Target, a heavy-metal-associated domain protein from an unclassified Caballeronia: MKFYVKEIACGGCAQTVRRAIAQVDDVAQVNVDVASKTVEVESTVSEQMIKDALESAGYSATEVRA

Starting antibody Fv, numbered sequentially along each chain: VH: QVQLQESGPGLVKPSETLSLTCTVSGGSISSEDYSWGWIRQPPGKGLEWIGSIDSYGSTNYNPSLKSRVTISVDTSKNQFSLKMNSMTAADTAVYYCAREPNELGIIGGFPVPGLFDYWGQGTLVTVSS VL: QSALTQPPSVSGAPGQRVAISCTGSSALDGGHNFVHWYQQLPRTAPKLLIYGNSLRASGVPDRFSGSQSGTSASLVITGLQPEDEADYFCQSIDYDLAAYVFGTGTKVTVL

This is the structural model for those sequences.
Amino acid sequence: MKFYVKEIACGGCAQTVRRAIAQVDDVAQVNVDVASKTVEVESTVSEQMIKDALESAGYSATEVRA
Amino acid sequence: QVQLQESGPGLVKPSETLSLTCTVSGGSISSEDYSWGWIRQPPGKGLEWIGSIDSYGSTNYNPSLKSRVTISVDTSKNQFSLKMNSMTAADTAVYYCAREPNELGIIGGFPVPGLFDYWGQGTLVTVSS
Amino acid sequence: QSALTQPPSVSGAPGQRVAISCTGSSALDGGHNFVHWYQQLPRTAPKLLIYGNSLRASGVPDRFSGSQSGTSASLVITGLQPEDEADYFCQSIDYDLAAYVFGTGTKVTVL
């Protein structure tokens, strides 16, 4: 799964995103790139569950398709 | 108590590369609680953020400088470094390294990020024409 | 391009109140985007003074206070002291650029 998250702007933002994802899947593989505002997630939970978790933390996620 | 110390040459020739190192003591550079930044201040002028690196190695640069800047970490020496290519007289400044807590408290249910809680003493870099 | 605008200077006599504004073209978001303030004494590194709009850093006297409303933030010094003579910078994040932005700086002079 890959998301664009416009509210990512610093290392602290990235860490909040990682924590929010860990709340719904604590074994997810998460890669956050602050400069491009992208989040890559390898998880068994749905894209909608990831989006909802990020939204609850104040982060609006948009799906990115190759 | 964390301390940051800048080191590197005080004089750089035009068109050459600046290389600075920040040595961190009293804390670990690989801690997931912190990111690490470089800021500069031309003499008698304001502060300009250059870039930062997080504990995962992700870098973020000031768009106006990004084509010339590389920030890296050496965890074995507890250091992070700045390289800036193509130096000009306009790059003459005091260069600071600083620590960024990923969260310093919570306000309104949101973590407080995006600040520099400890700064090095700064090092003057002069670009001689 | 986003910038945080501060008055170049403010002054006051000892014991008086001074206020420093910080105004940005980027929205100050009450959820994610906080304003921080730094004090820079002559020939020294900046020091964190106020963070998260209104929280005082360790050791900062309570005569320093910060606030944020809309696209503007303010640092207030009451009971102005001679040692408060310094440069003051606000700082925030430009979320569009993913960049830290410092204010233009304000010199506080104690008369």

The site covers the target's loop around E7, A9 and C10, the helix running on to R18 and R19, and the neighbouring stretch from V32 to K37. The heavy chain mostly faces the helix, and light CDR3 lies against the loop. All structures and effects here come from prediction, with nothing measured. Each mutant is compared with the parent sequence, meaning the best design so far.

## Mutant 1

Relative to the parent sequence, heavy S58->E with light H32->F makes the predicted interaction weaker. Heavy S58 only grazes target V32, D33 and V34, and glutamate forms nothing firmer, perhaps because target D33 is also acidic. Light 32 has no stable contact either way. Heavy N102 also loses its hydrogen bond to the target G12 backbone.

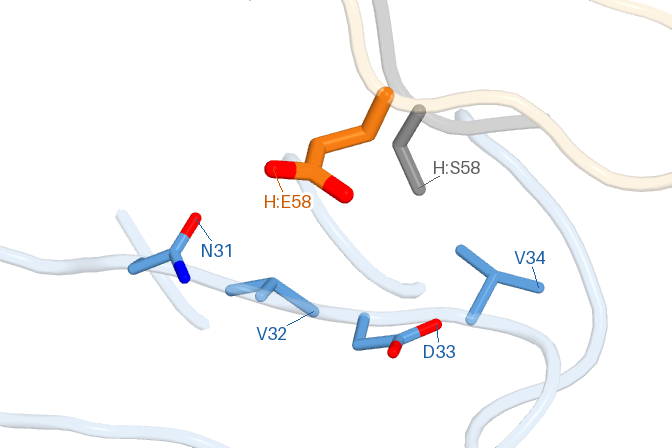
Heavy S58->E beside target N31 to V34, with the old side chain gray, the new one orange and the target blue. The close-ups each come from a single predicted structure, whose polar contacts are dashed; the text counts only contacts that most of the models share.

## Mutant 2

The heavy Y56->R, light H32->F mutant is a much weaker predicted binder than the parent sequence. Heavy Y56 lies against target R18, a common pairing of aromatic ring and arginine. The replacement removes the ring and could bring positive charges together, but the model finds no reliable pose to check this against.

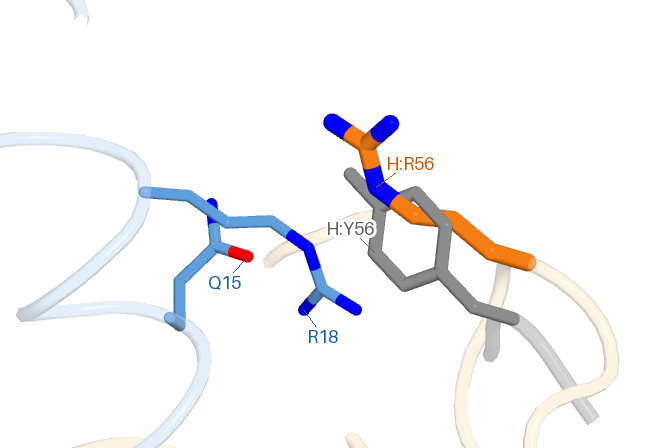
Heavy Y56->R with target Q15 and R18.

## Mutant 3

The predicted effect of heavy E32->R with heavy N102->Y is about nil. Heavy Y102 keeps the packing on target G12 and Q15 and adds G11, but gives up the backbone hydrogen bond. Heavy R32 merely brushes target Q15 and R19, while heavy F110 settles against target A57. Gains and losses may cancel, and the parent sequence stays.

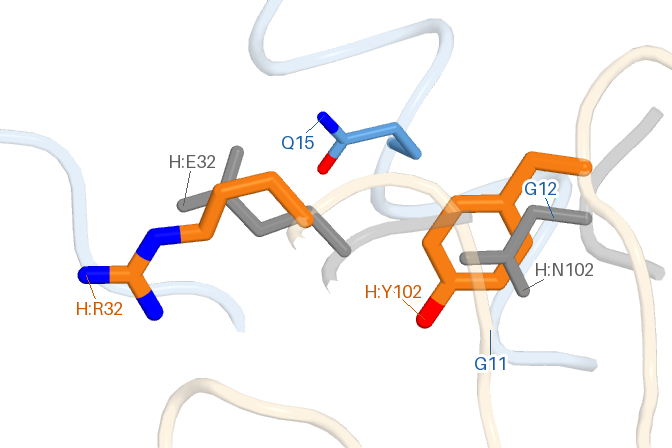
Heavy N102->Y and E32->R with target G11, G12 and Q15.

## Mutant 4

With heavy S35->E and heavy Y56->E, much of the predicted affinity is lost. Heavy S35 sits just beside target G11, possibly with little room for a charged side chain. An acid at heavy 56 could in principle pair with target R18, but no dependable pose emerges.

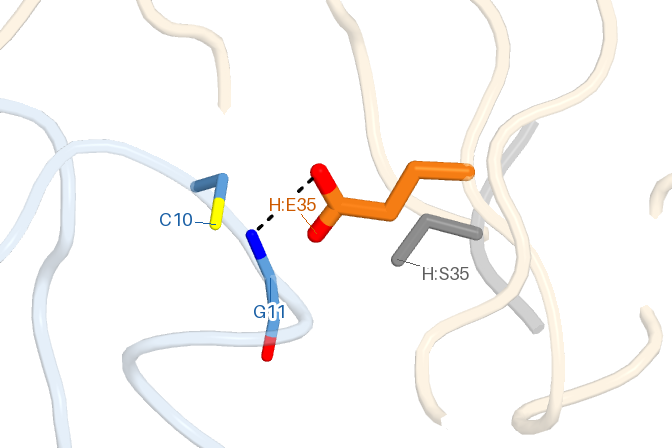
Heavy S35->E near target C10 and G11.

## Mutant 5

Try heavy P113->V with light Y100->K, and modelled binding drops. Valine keeps the proline's contacts with target C10 and G12. Light Y100 packs against target C10, whereas lysine only skims A9 and C10, so the missing ring is the likelier cause. New packing of heavy P111 on target T16 and light H32 on target E7 does not compensate.

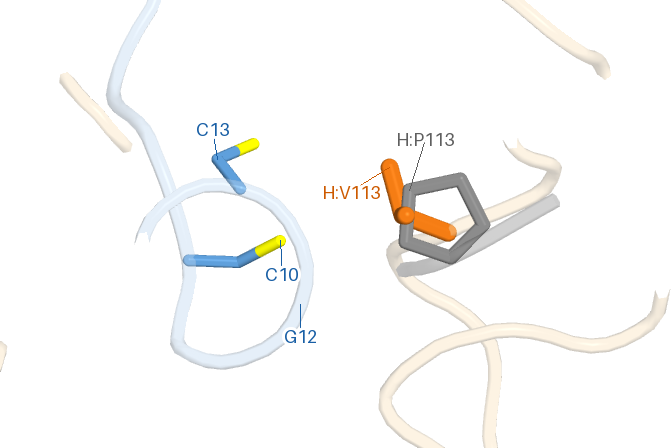
Heavy P113->V with target C10, G12 and C13.

## Mutant 6

Heavy Y56->S plus light Y100->W is predicted to be strongly unfavorable. Serine is too short to cover target R18 as tyrosine does, and tryptophan may crowd target C10. With no trustworthy pose, both explanations remain guesses.

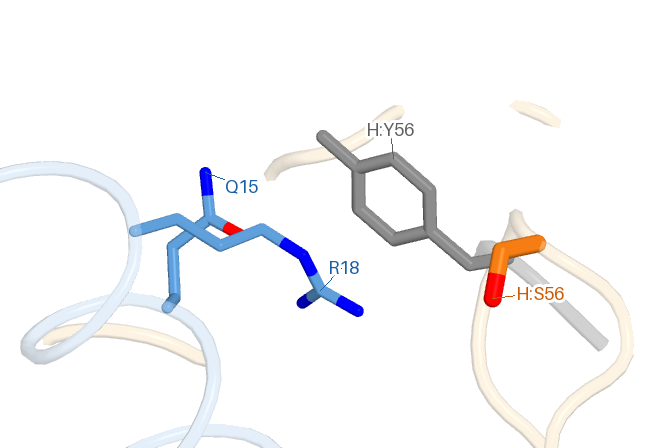
Heavy Y56->S, laid onto the parent's pose, with target Q15 and R18.

## Mutant 7

Compared with the parent sequence, heavy N60->V, heavy P113->N and light Y95->L weaken the predicted interaction. In the parent, heavy N60 rests on target V34, heavy P113 on C10 and G12, and light Y95 on E7 and A9, with a backbone hydrogen bond to K37. The mutant's pose is uncertain, so the loss cannot be traced.

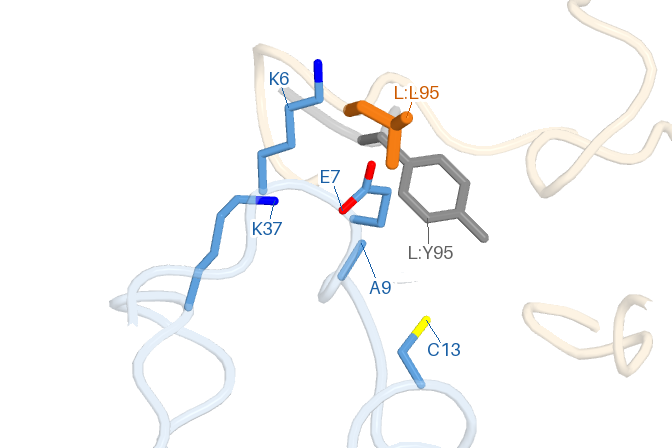
Light Y95->L with target E7, A9, C13 and K37.

## Mutant 8

The heavy E103->Y, heavy P113->W mutant comes out as a far weaker predicted binder. Tyrosine cannot reproduce the salt bridge from heavy E103 to target R19, and tryptophan may be too bulky against target C10 and G12. Again there is no convincing pose, and the starting sequence remains the parent.

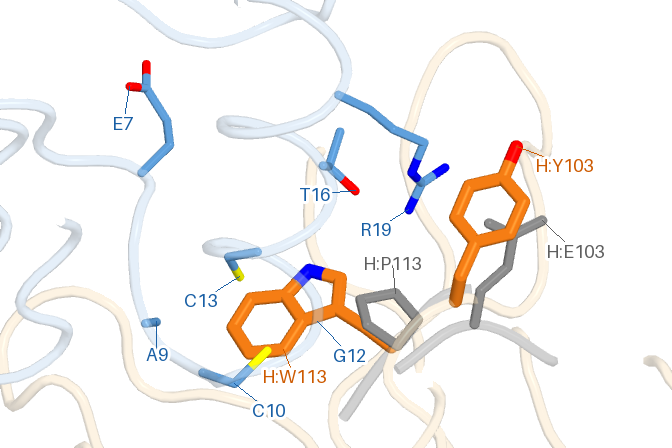
Heavy P113->W and E103->Y, laid onto the parent's pose, with target C10, G12, T16 and R19.

## Mutant 9

For heavy N102->H with heavy F110->R, the predicted effect on binding is favorable. Histidine trades the backbone hydrogen bond for packing across target G11, G12 and Q15. Glycines leave the helix backbone exposed, which plausibly suits a flat ring, although tyrosine makes the same contacts in mutant 3 without a net gain.

Heavy 110 loses its faint contact with target A57, and heavy D33 gains a salt bridge to target R19. Either mutation could be responsible, and both enter the parent sequence.

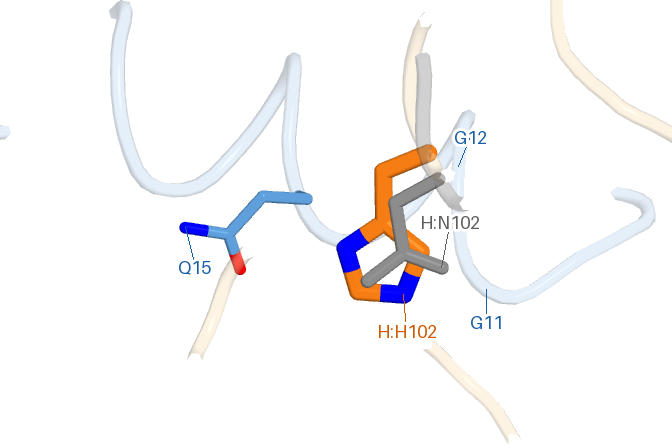
Heavy N102->H with target G11, G12 and Q15.

## Mutant 10

As a result of heavy P113->H and light A98->P, predicted affinity is gained. Histidine packs on target C10 and G12 as proline does. Light P98 keeps the contact with target A9 and adds A35, which heavy N60 now reaches too. Proline's compact ring probably suits these small nonpolar residues and may stiffen the loop. Both mutations carry forward.

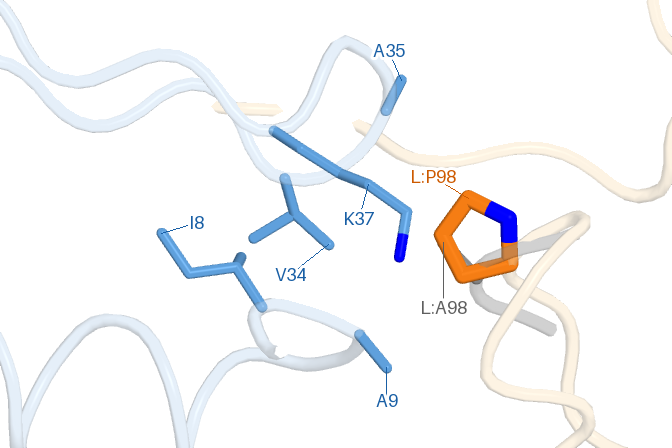
Light A98->P with target A9, V34 and A35.

## Mutant 11

Combine light G31->R, F34->Y and Y95->I, and modelled binding rises. Light I95 retains the packing on target E7 and A9 and the backbone hydrogen bond to K37, so these need no aromatic ring. Light 31 and 34 have no lasting target contact before or after.

The clearest change is at unmutated light H32, which now packs on target E7 and Y59 and hydrogen bonds to the G58 backbone. The mutations may help by repositioning light CDR1, although heavy N60 loses target A35. All three join the parent sequence.

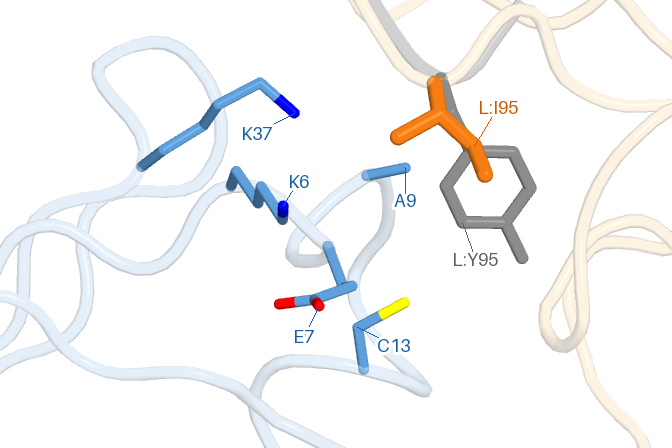
Light Y95->I with target E7, A9 and K37.

## Mutant 12

Heavy E32->N, heavy Y56->V and light D96->S are together highly unfavorable in the prediction. Heavy N32 packs closer to target Q15, but heavy V56 no longer holds target R18, and light 96 loses its slight touch on target K37. The light H32 hydrogen bond and the light I95 contact with target E7 also go. Every mutant lacking heavy Y56 fares much worse, which suggests the ring matters, though it is never changed alone.

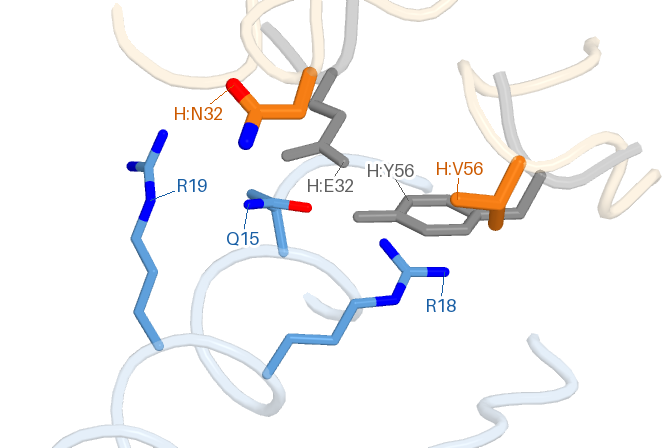
Heavy Y56->V and E32->N with target Q15, R18 and R19.

## Mutant 13

Against the parent sequence, light D96->Y with light P98->V gives a weaker predicted interaction. Valine keeps target A9 and V34 but exchanges A35 for K37, and light Y96 finds no stable partner. Light I95 again slips off target E7, so the loop may sit less well without its proline or aspartate.

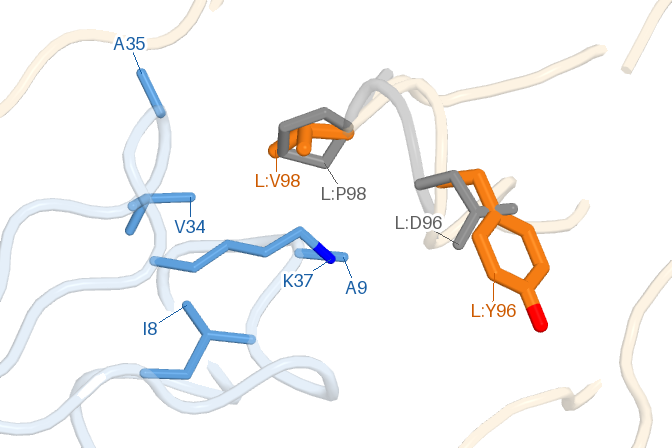
Light P98->V and D96->Y with target A9, V34, A35 and K37.

## Mutant 14

The heavy H102->R, light L97->T mutant is expected to bind far more weakly than the parent sequence. Arginine leaves target G11 and reaches R19, where like charges probably repel. Light 97 just grazes target A35 either way. Heavy H113 also loses its parental contact with target C13, and light I95 loses E7.

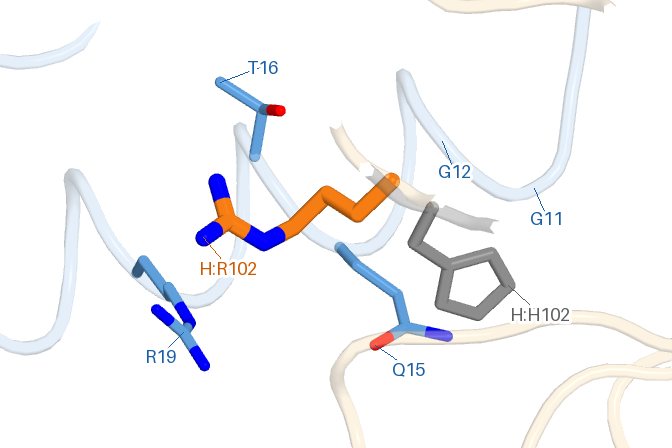
Heavy H102->R with target G11, G12, Q15 and R19.

## Mutant 15

The computed effect of heavy S35->N with heavy H102->R is strongly unfavorable. Asparagine adds bulk beside target G11, and arginine replaces the ring covering target G11, G12 and Q15. No reliable pose results, but the outcome fits the charge repulsion suspected in mutant 14.

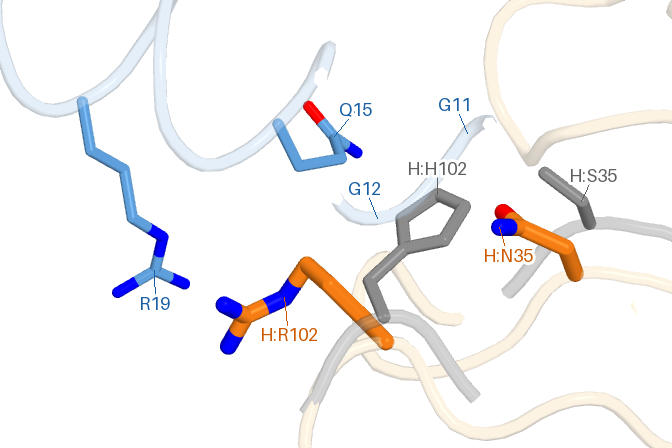
Heavy H102->R and S35->N with target G11, G12, Q15 and R19.

## The resulting design

The best design is mutant 11, with a confidently modelled interface and far stronger predicted binding than the start. It carries heavy N102->H, F110->R and P113->H, and light G31->R, F34->Y, Y95->I and A98->P.

Its sequence: VH: QVQLQESGPGLVKPSETLSLTCTVSGGSISSEDYSWGWIRQPPGKGLEWIGSIDSYGSTNYNPSLKSRVTISVDTSKNQFSLKMNSMTAADTAVYYCAREPHELGIIGGRPVHGLFDYWGQGTLVTVSS VL: QSALTQPPSVSGAPGQRVAISCTGSSALDGRHNYVHWYQQLPRTAPKLLIYGNSLRASGVPDRFSGSQSGTSASLVITGLQPEDEADYFCQSIDIDLPAYVFGTGTKVTVL

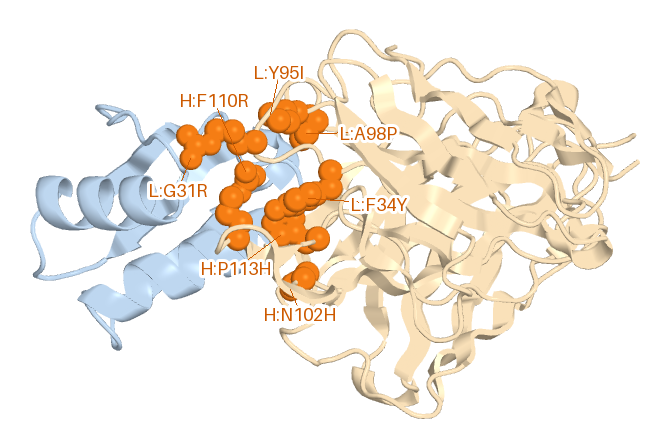
The final complex, with the target pale blue, the binder pale orange and the changed side chains as orange spheres.

## What this target wants

Along the target helix, the predictions favor an aromatic ring at heavy Y56 against R18, acids at heavy D33 and E103 against R19, and compact rings at heavy H102 and H113 over C10 to Q15.

Around the target loop, they favor largely nonpolar packing, with light I93 and Y100 on C10, light I95 on E7 and A9, and light P98 on A9, V34 and A35. Heavy N60 also covers target V34. Light H32 and the light 95 backbone supply hydrogen bonds to target G58 and K37.

The predictions argue against replacing heavy Y56 or light Y100, putting arginine at heavy 102, enlarging heavy S35, or changing light D96. Since every mutant combines mutations, these preferences are inferred rather than isolated.